User: The target is galectin: MAGSSVVLHKSPLPEGVRVGNVMRIRGVVPDNAGRFFVNLLCSEGPEAEYALHFNPRLDRSEVVFNTMEQGRWGREERGQGIPFQRGQPFDVLIITTEDGFKAVVGDSEYYHFRHRIPPANVRLLEVGGDLQLDSVKVF

The starting minibinder is: EDISDGTLDIRSYRVLDYSERSGVAILRATDVEDEPYLIRLTRRGDTLLVEAYKEAPNPDLPLPLRATYRRAQ

Modelled complex:
Amino acid sequence: MAGSSVVLHKSPLPEGVRVGNVMRIRGVVPDNAGRFFVNLLCSEGPEAEYALHFNPRLDRSEVVFNTMEQGRWGREERGQGIPFQRGQPFDVLIITTEDGFKAVVGDSEYYHFRHRIPPANVRLLEVGGDLQLDSVKVF
Amino acid sequence: EDISDGTLDIRSYRVLDYSERSGVAILRATDVEDEPYLIRLTRRGDTLLVEAYKEAPNPDLPLPLRATYRRAQ
């Protein structure tokens, strides 16, 4: 079964992100979901750097966090367990902190991914993959 | 901490993130009418900026509430 890489939502972030900015993503994980993603990109196009690649993988019961710089994936980081379930709704906050991007799933902190690329360089929020997307808000 | 400016009374809250270094806190809160809010507190010197954003999915949401408080002597 091939996974999906379809982008479902794009939000420009022309001034980047700063400490205290929150991105809220709500949706439902489909019954047959493989993987979905939330990306913070520094530009568009094939050479885009990713300040954050947030990648829940239902097919492997893991959540991967990474960056991409100069066309190369950095070191993968993984949270403990997977707080997403096929067929269930979810509510994710990505909070920009002084030290990183904090992922809060439901009401619980899941993982705090330390900054590798300055958050001020972010220009685009993308959400996609195997996901029924209900809303994306930037606060 | 109670945000009472005549339009918003908080029953309970949970701190999602706080940094003394940045002076920024992010809260998830419920007001006295059981409505959910996302609240950002920003401390700048003697002032506290409070920004409250109602999380209800209803498109009739009011504009975010903002208030600035000064530290007492």
């Amino acid at each position: 079964m091939a996974g999906s890489s379809v982008v479902l939502h794009k939000s420009p972030l022309p001034e980047g992100v700063r400490v205290g900015n929150v991105m809220r993503i709500r949706g439902v994980v489909p019954d047959n979901a493989g993987r979905f993603f939330v990306n913070l990109l520094c530009s568009e196009g094939p050479e885009a750097e990713y300040a954050l690649h947030f990648n829940p993988r239902l097919d492997r019961s893991e959540v991967v966090f990474n960056t991409m710089e100069q066309g190369r994936w950095g070191r993968e980081e993984r949270g403990q367990g997977i707080p997403f379930q096929r067929g269930q709704p979810f509510d994710v906050l990505i909070i920009t902190t002084e030290d990183g991007f904090k992922a809060v799933v439901g009401d619980s902190e899941y993982y705090h991914f330390r900054h590798r690329i300055p958050p001020a360089n972010v220009r685009l929020l993308e959400v996609g993959g195997d996901l029924q997307l209900d809303s994306v808000k930037v606060f | 901490e109670d945000i009472s400016d005549g339009t918003l009374d908080i029953r309970s809250y949970r701190v999602l993130d706080y940094s003394e270094r940045s002076g920024v806190a992010i809260l998830r809160a419920t007001d006295v009418e059981d409505e959910p809010y996302l609240i950002r507190l920003t401390r700048r010197g003697d002032t506290l900026l409070v920004e409250a954003y109602k999380e209800a999915p209803n498109p009739d949401l009011p504009l975010p509430l903002r208030a600035t408080y000064r530290r007492a002597q």

Advisor: All structures and binding outcomes here are computational predictions, not measurements.

User: What does I26Q do to the binder?

Advisor: I26 rests against target G20, V22 and I95, and this mutation is expected to reduce affinity sharply. Glutamine hydrogen-bonds to the G20 backbone and keeps V22 but loses I95. A polar amide probably suits this hydrophobic patch poorly.

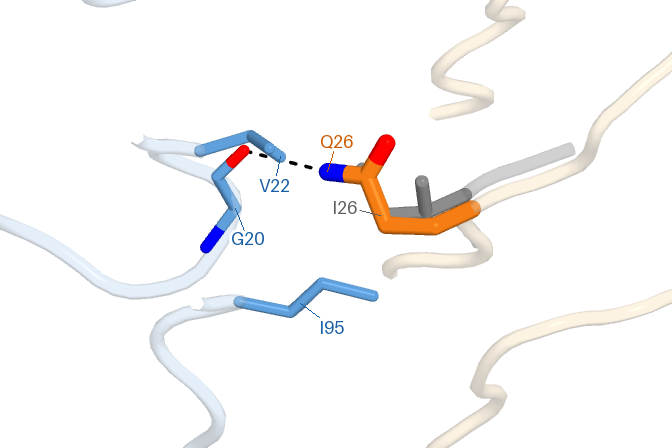
I26Q beside target G20, V22 and I95, with the old side chain gray, the new one orange and target residues blue. Only one of the repeated predictions is pictured each time, with dashes for its possible hydrogen bonds; the description keeps to bonds found in a majority of the models.

User: What about D17F?

Advisor: D17 touches target I95 and T97 and forms a salt bridge with K102. The mutation is predicted to be tolerated, without gain, so D17 stays. Phenylalanine meets target V19, I95 and T97, perhaps offsetting the lost charge pair with nonpolar contact.

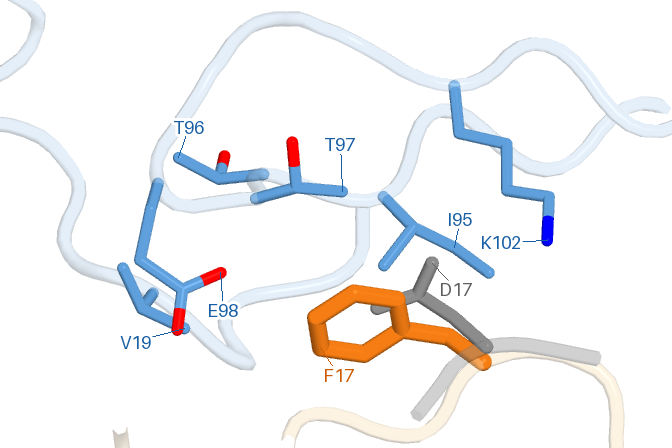
D17F with target V19, I95, T97 and K102.

User: And reversing a charge with E55R?

Advisor: E55 pairs with target R24 and R26, and its backbone hydrogen-bonds to R26. Computed binding goes down. Arginine finds no lasting partner, probably because those two positive residues repel it.

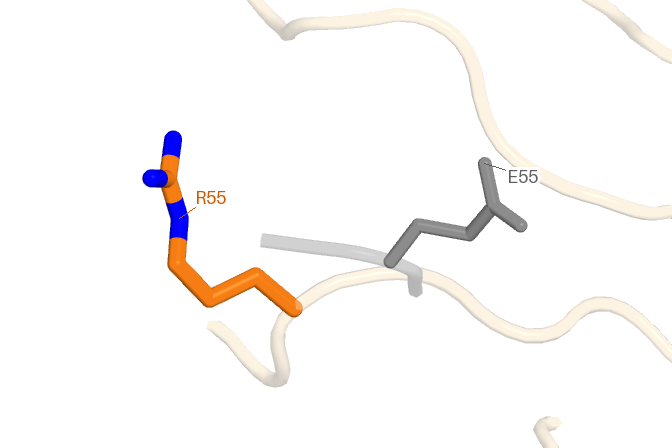
E55R, with the old binder overlaid on the new pose.

User: How does R14E fare?

Advisor: R14 lies against target D107. Predicted affinity is about unchanged, and the mutation is not kept. Glutamate only grazes D107, suggesting that this contact contributes little.

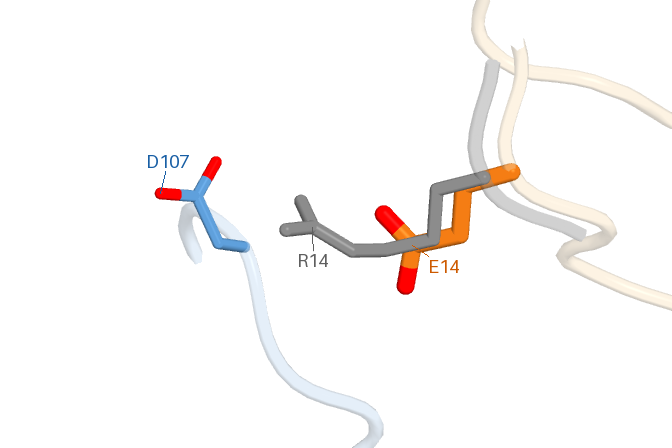
R14E beside target D107.

User: What happens with I26T?

Advisor: Replacing the isoleucine that covers target G20, V22 and I95 makes this variant less likely to bind, by the model, though the drop is smaller than with glutamine. Threonine just brushes V22 and I95. Both results suggest that the patch needs hydrophobic bulk.

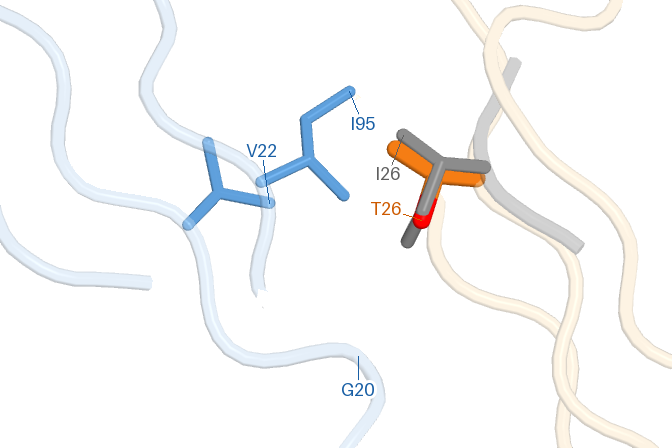
I26T with target G20, V22 and I95.

User: And S22N, in a binder loop?

Advisor: S22 makes only faint contact with target V19 and E98. The mutation is predicted to be severely damaging. No reliable bound arrangement emerges, and serine's sparse contacts do not explain why.

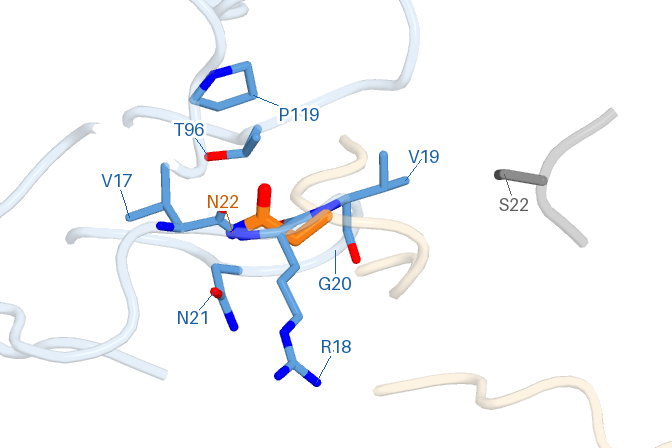
S22N overlaid on the earlier pose, near target R18, V19, G20 and N21.

User: What about S22E at the same position?

Advisor: Starting again from the serine near target V19 and E98, computed binding holds level, so S22 stays. Glutamate settles against V19, a contact that apparently adds little.

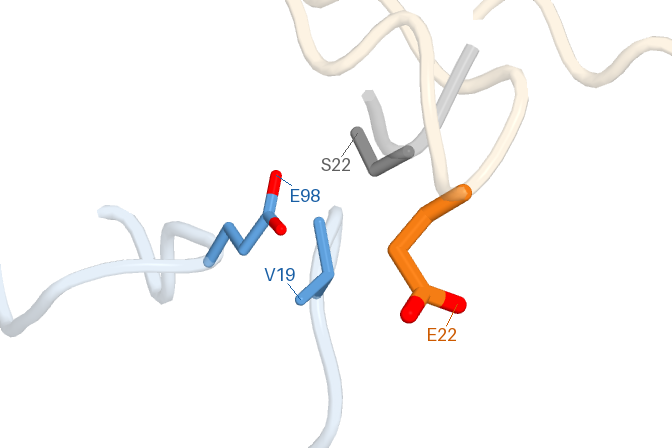
S22E with target V19 and E98.

User: What does R28Y do?

Advisor: R28 forms salt bridges with target D91 and D107, touches L93 and hydrogen-bonds to the G106 backbone, while sitting near the target's positive R26. The mutation is expected to reduce affinity. Tyrosine offers a hydrogen bond to target R24, probably too little to replace the charge pairing.

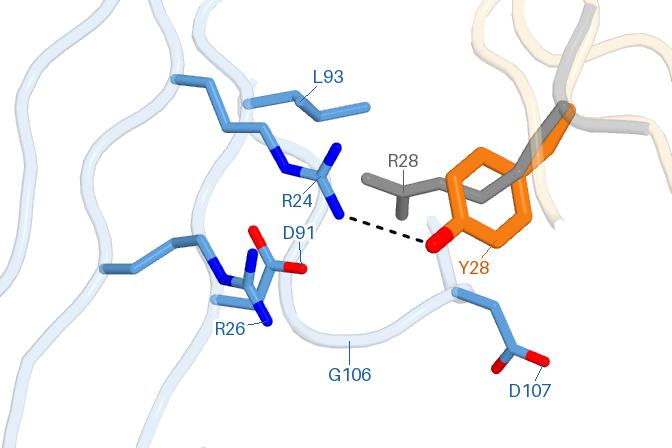
R28Y among target R24, D91, L93, G106 and D107.

User: And P36R?

Advisor: P36, on the binder's third strand, has no stable contact with the target. Computed binding goes up, and this variant becomes the working design. Arginine forms a salt bridge with target D107, while binder E51 and Y53 gain contacts with target F139 and K137, respectively. The added charge pair plausibly helps, and removing proline may also steady the strand.

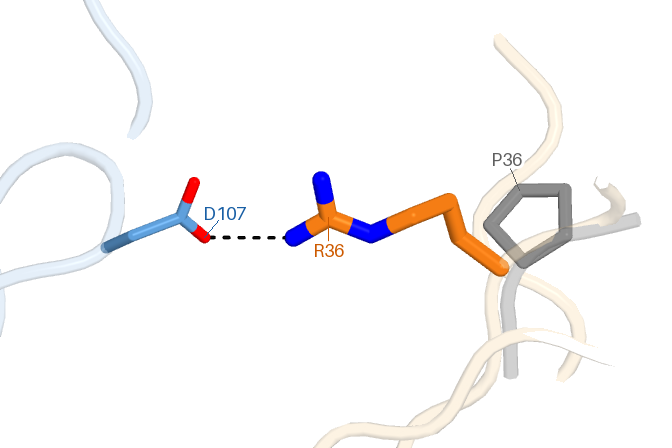
P36R beside target D107.

User: How does P64V compare with that?

Advisor: P64 leans on target F139. The mutation is expected to enhance affinity and joins P36R in the working design. Valine itself makes no persistent target contact, but the binder's P59 backbone now hydrogen-bonds to target R24, and binder L61 meets target R24 and K137. The benefit may be indirect, through repositioning of the neighboring loop.

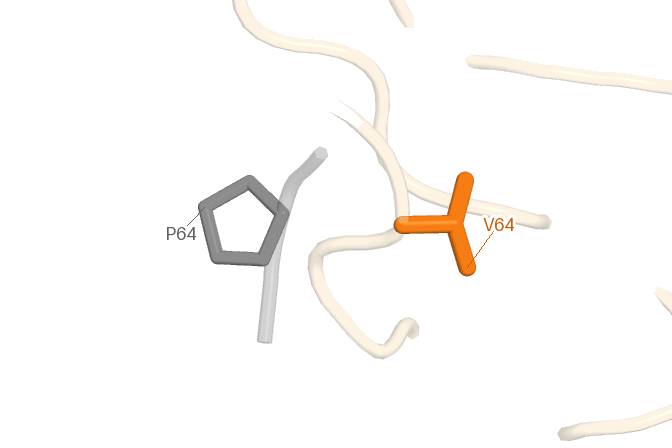
P64V, with the old binder superimposed on the new pose.

User: What about L38P?

Advisor: L38 nestles against target L93 and F139. This variant is far less likely to bind, by the model, and yields no dependable complex. Proline removes leucine's nonpolar reach and may also disrupt the strand's backbone hydrogen bonding.

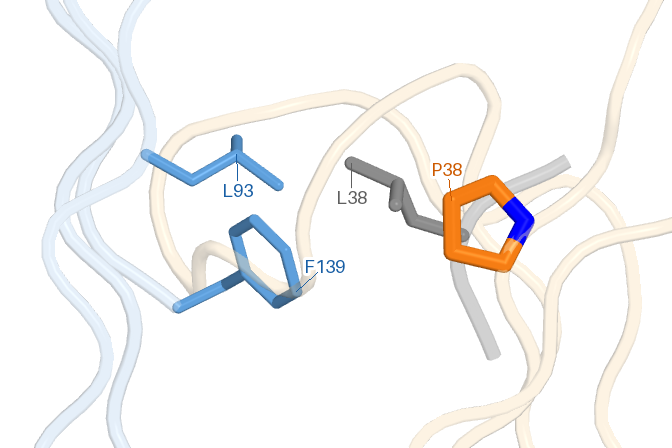
L38P overlaid on the earlier pose, with target L93 and F139.

User: And R40V?

Advisor: R40 lies against target G20 and F139 and hydrogen-bonds to both backbones. Computed binding falls steeply. Valine still touches F139, but its short side chain cannot make those hydrogen bonds, which likely accounts for the loss.

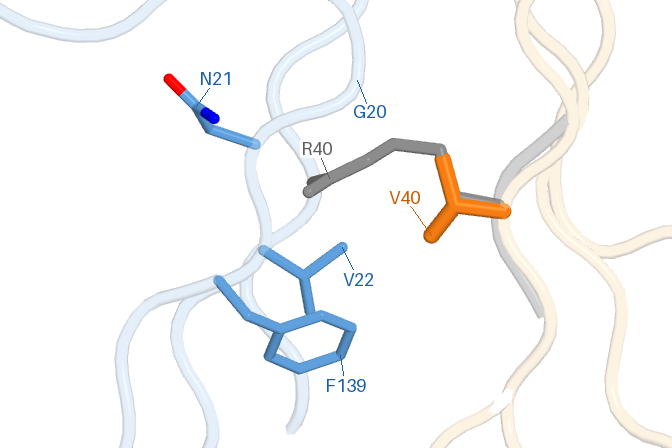
R40V with target G20, N21, V22 and F139.

User: What does S22Y do?

Advisor: In the working design, S22 contacts target V19. The mutation is predicted to be neutral and is not adopted here. Tyrosine reaches both V19 and target E98, but the extra contact seems to matter little.

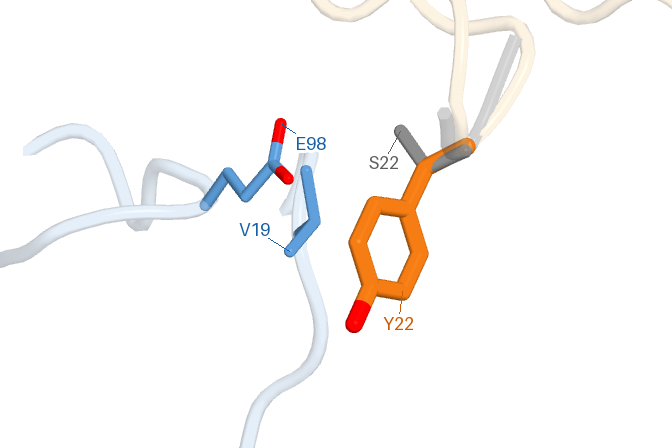
S22Y with target V19 and E98.

User: How about L38A?

Advisor: This replaces the leucine touching target L93 and F139, and is predicted to be highly damaging. No convincing bound pose is found. Since alanine is much easier on a strand than proline, the two variants together point to a need for leucine's hydrophobic bulk.

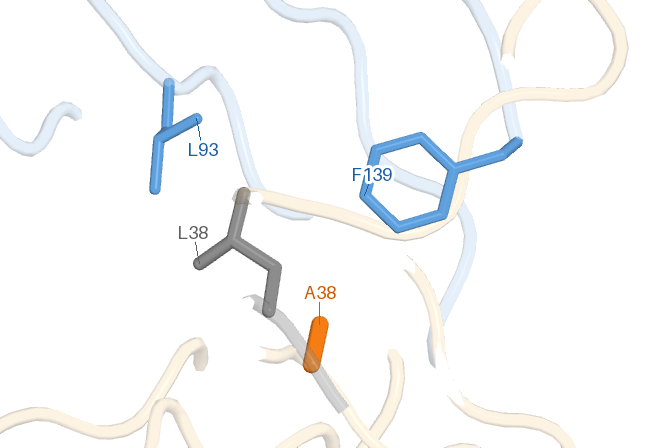
L38A overlaid on the earlier pose, with target L93 and F139.

User: What if S22Y and P59N come together?

Advisor: S22 touches target V19, and the P59 backbone hydrogen-bonds to target R24. The pair is predicted to be advantageous, and both enter the working design. Y22 contacts target V19 and E98. N59 keeps the backbone bond to R24, adds another to target S135 and hydrogen-bonds to target R26. Because S22Y alone is neutral, the gain probably depends on N59's polar contacts, either alone or in concert with Y22.

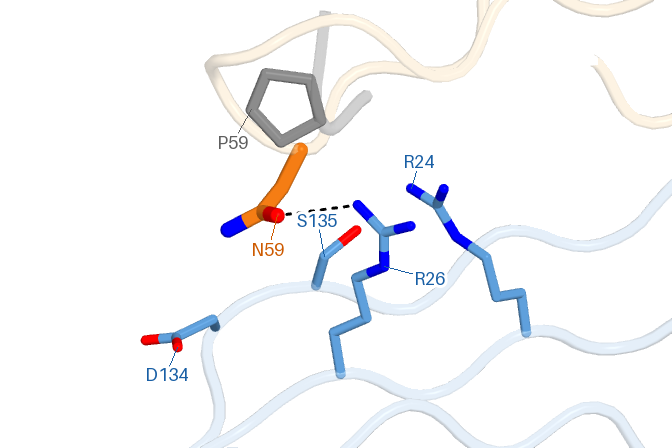
P59N with target R24, R26, D134 and S135.

User: And R21I with R28H?

Advisor: R21 forms a salt bridge with target E98, while R28 pairs with target D91 and D107 and bonds to the G106 backbone. Together the mutations are expected to reduce affinity greatly. I21 scarcely reaches E98, and H28 makes only a hydrogen bond to D107. Lost salt bridges are the likely cause, although each mutation's share cannot be separated.

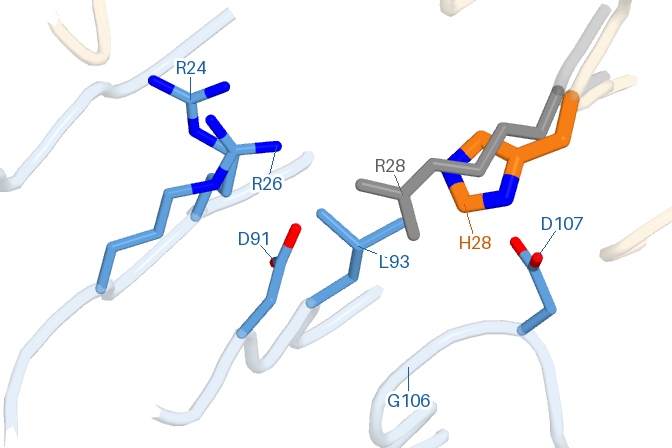
R28H among target R26, D91, G106 and D107.

User: Which design comes out best overall?

Advisor: The working design with S22Y, P36R, P59N and P64V, which by the model is far more likely to bind than the start: EDISDGTLDIRSYRVLDYSERYGVAILRATDVEDERYLIRLTRRGDTLLVEAYKEAPNNDLPLVLRATYRRAQ

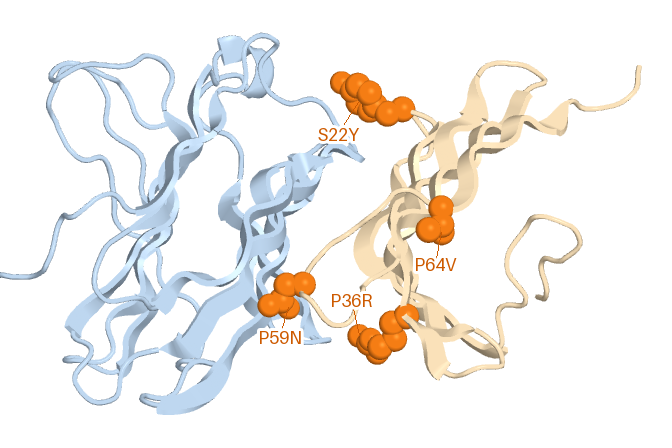
The whole complex, with galectin pale blue, the binder pale orange and the side chains of S22Y, P36R, P59N and P64V as orange spheres.

User: What does this target want from a binder?

Advisor: The predictions favor a hydrophobic center surrounded by matched charges and hydrogen bonds. At the center, binder I26 covers target G20, V22 and I95, and binder L38 meets target L93 and F139. Both positions appear to need bulky nonpolar side chains.

Around them, the binder does best with arginine at 28 and 36, facing the acidic patch of target D91 and D107, and at 40, reaching the backbones of target G20 and F139. Target R24 and R26 favor acidic or polar partners, supplied by binder E55 and N59, in a loop that valine at 64 may help position.

Binder positions 14 and 17 tolerate the mutations tried, and 22 accepts glutamate or tyrosine but not asparagine. The predictions argue against polar residues at 26, alanine or proline at 38, a positive charge at 55, and giving up the arginine at 28 or 40.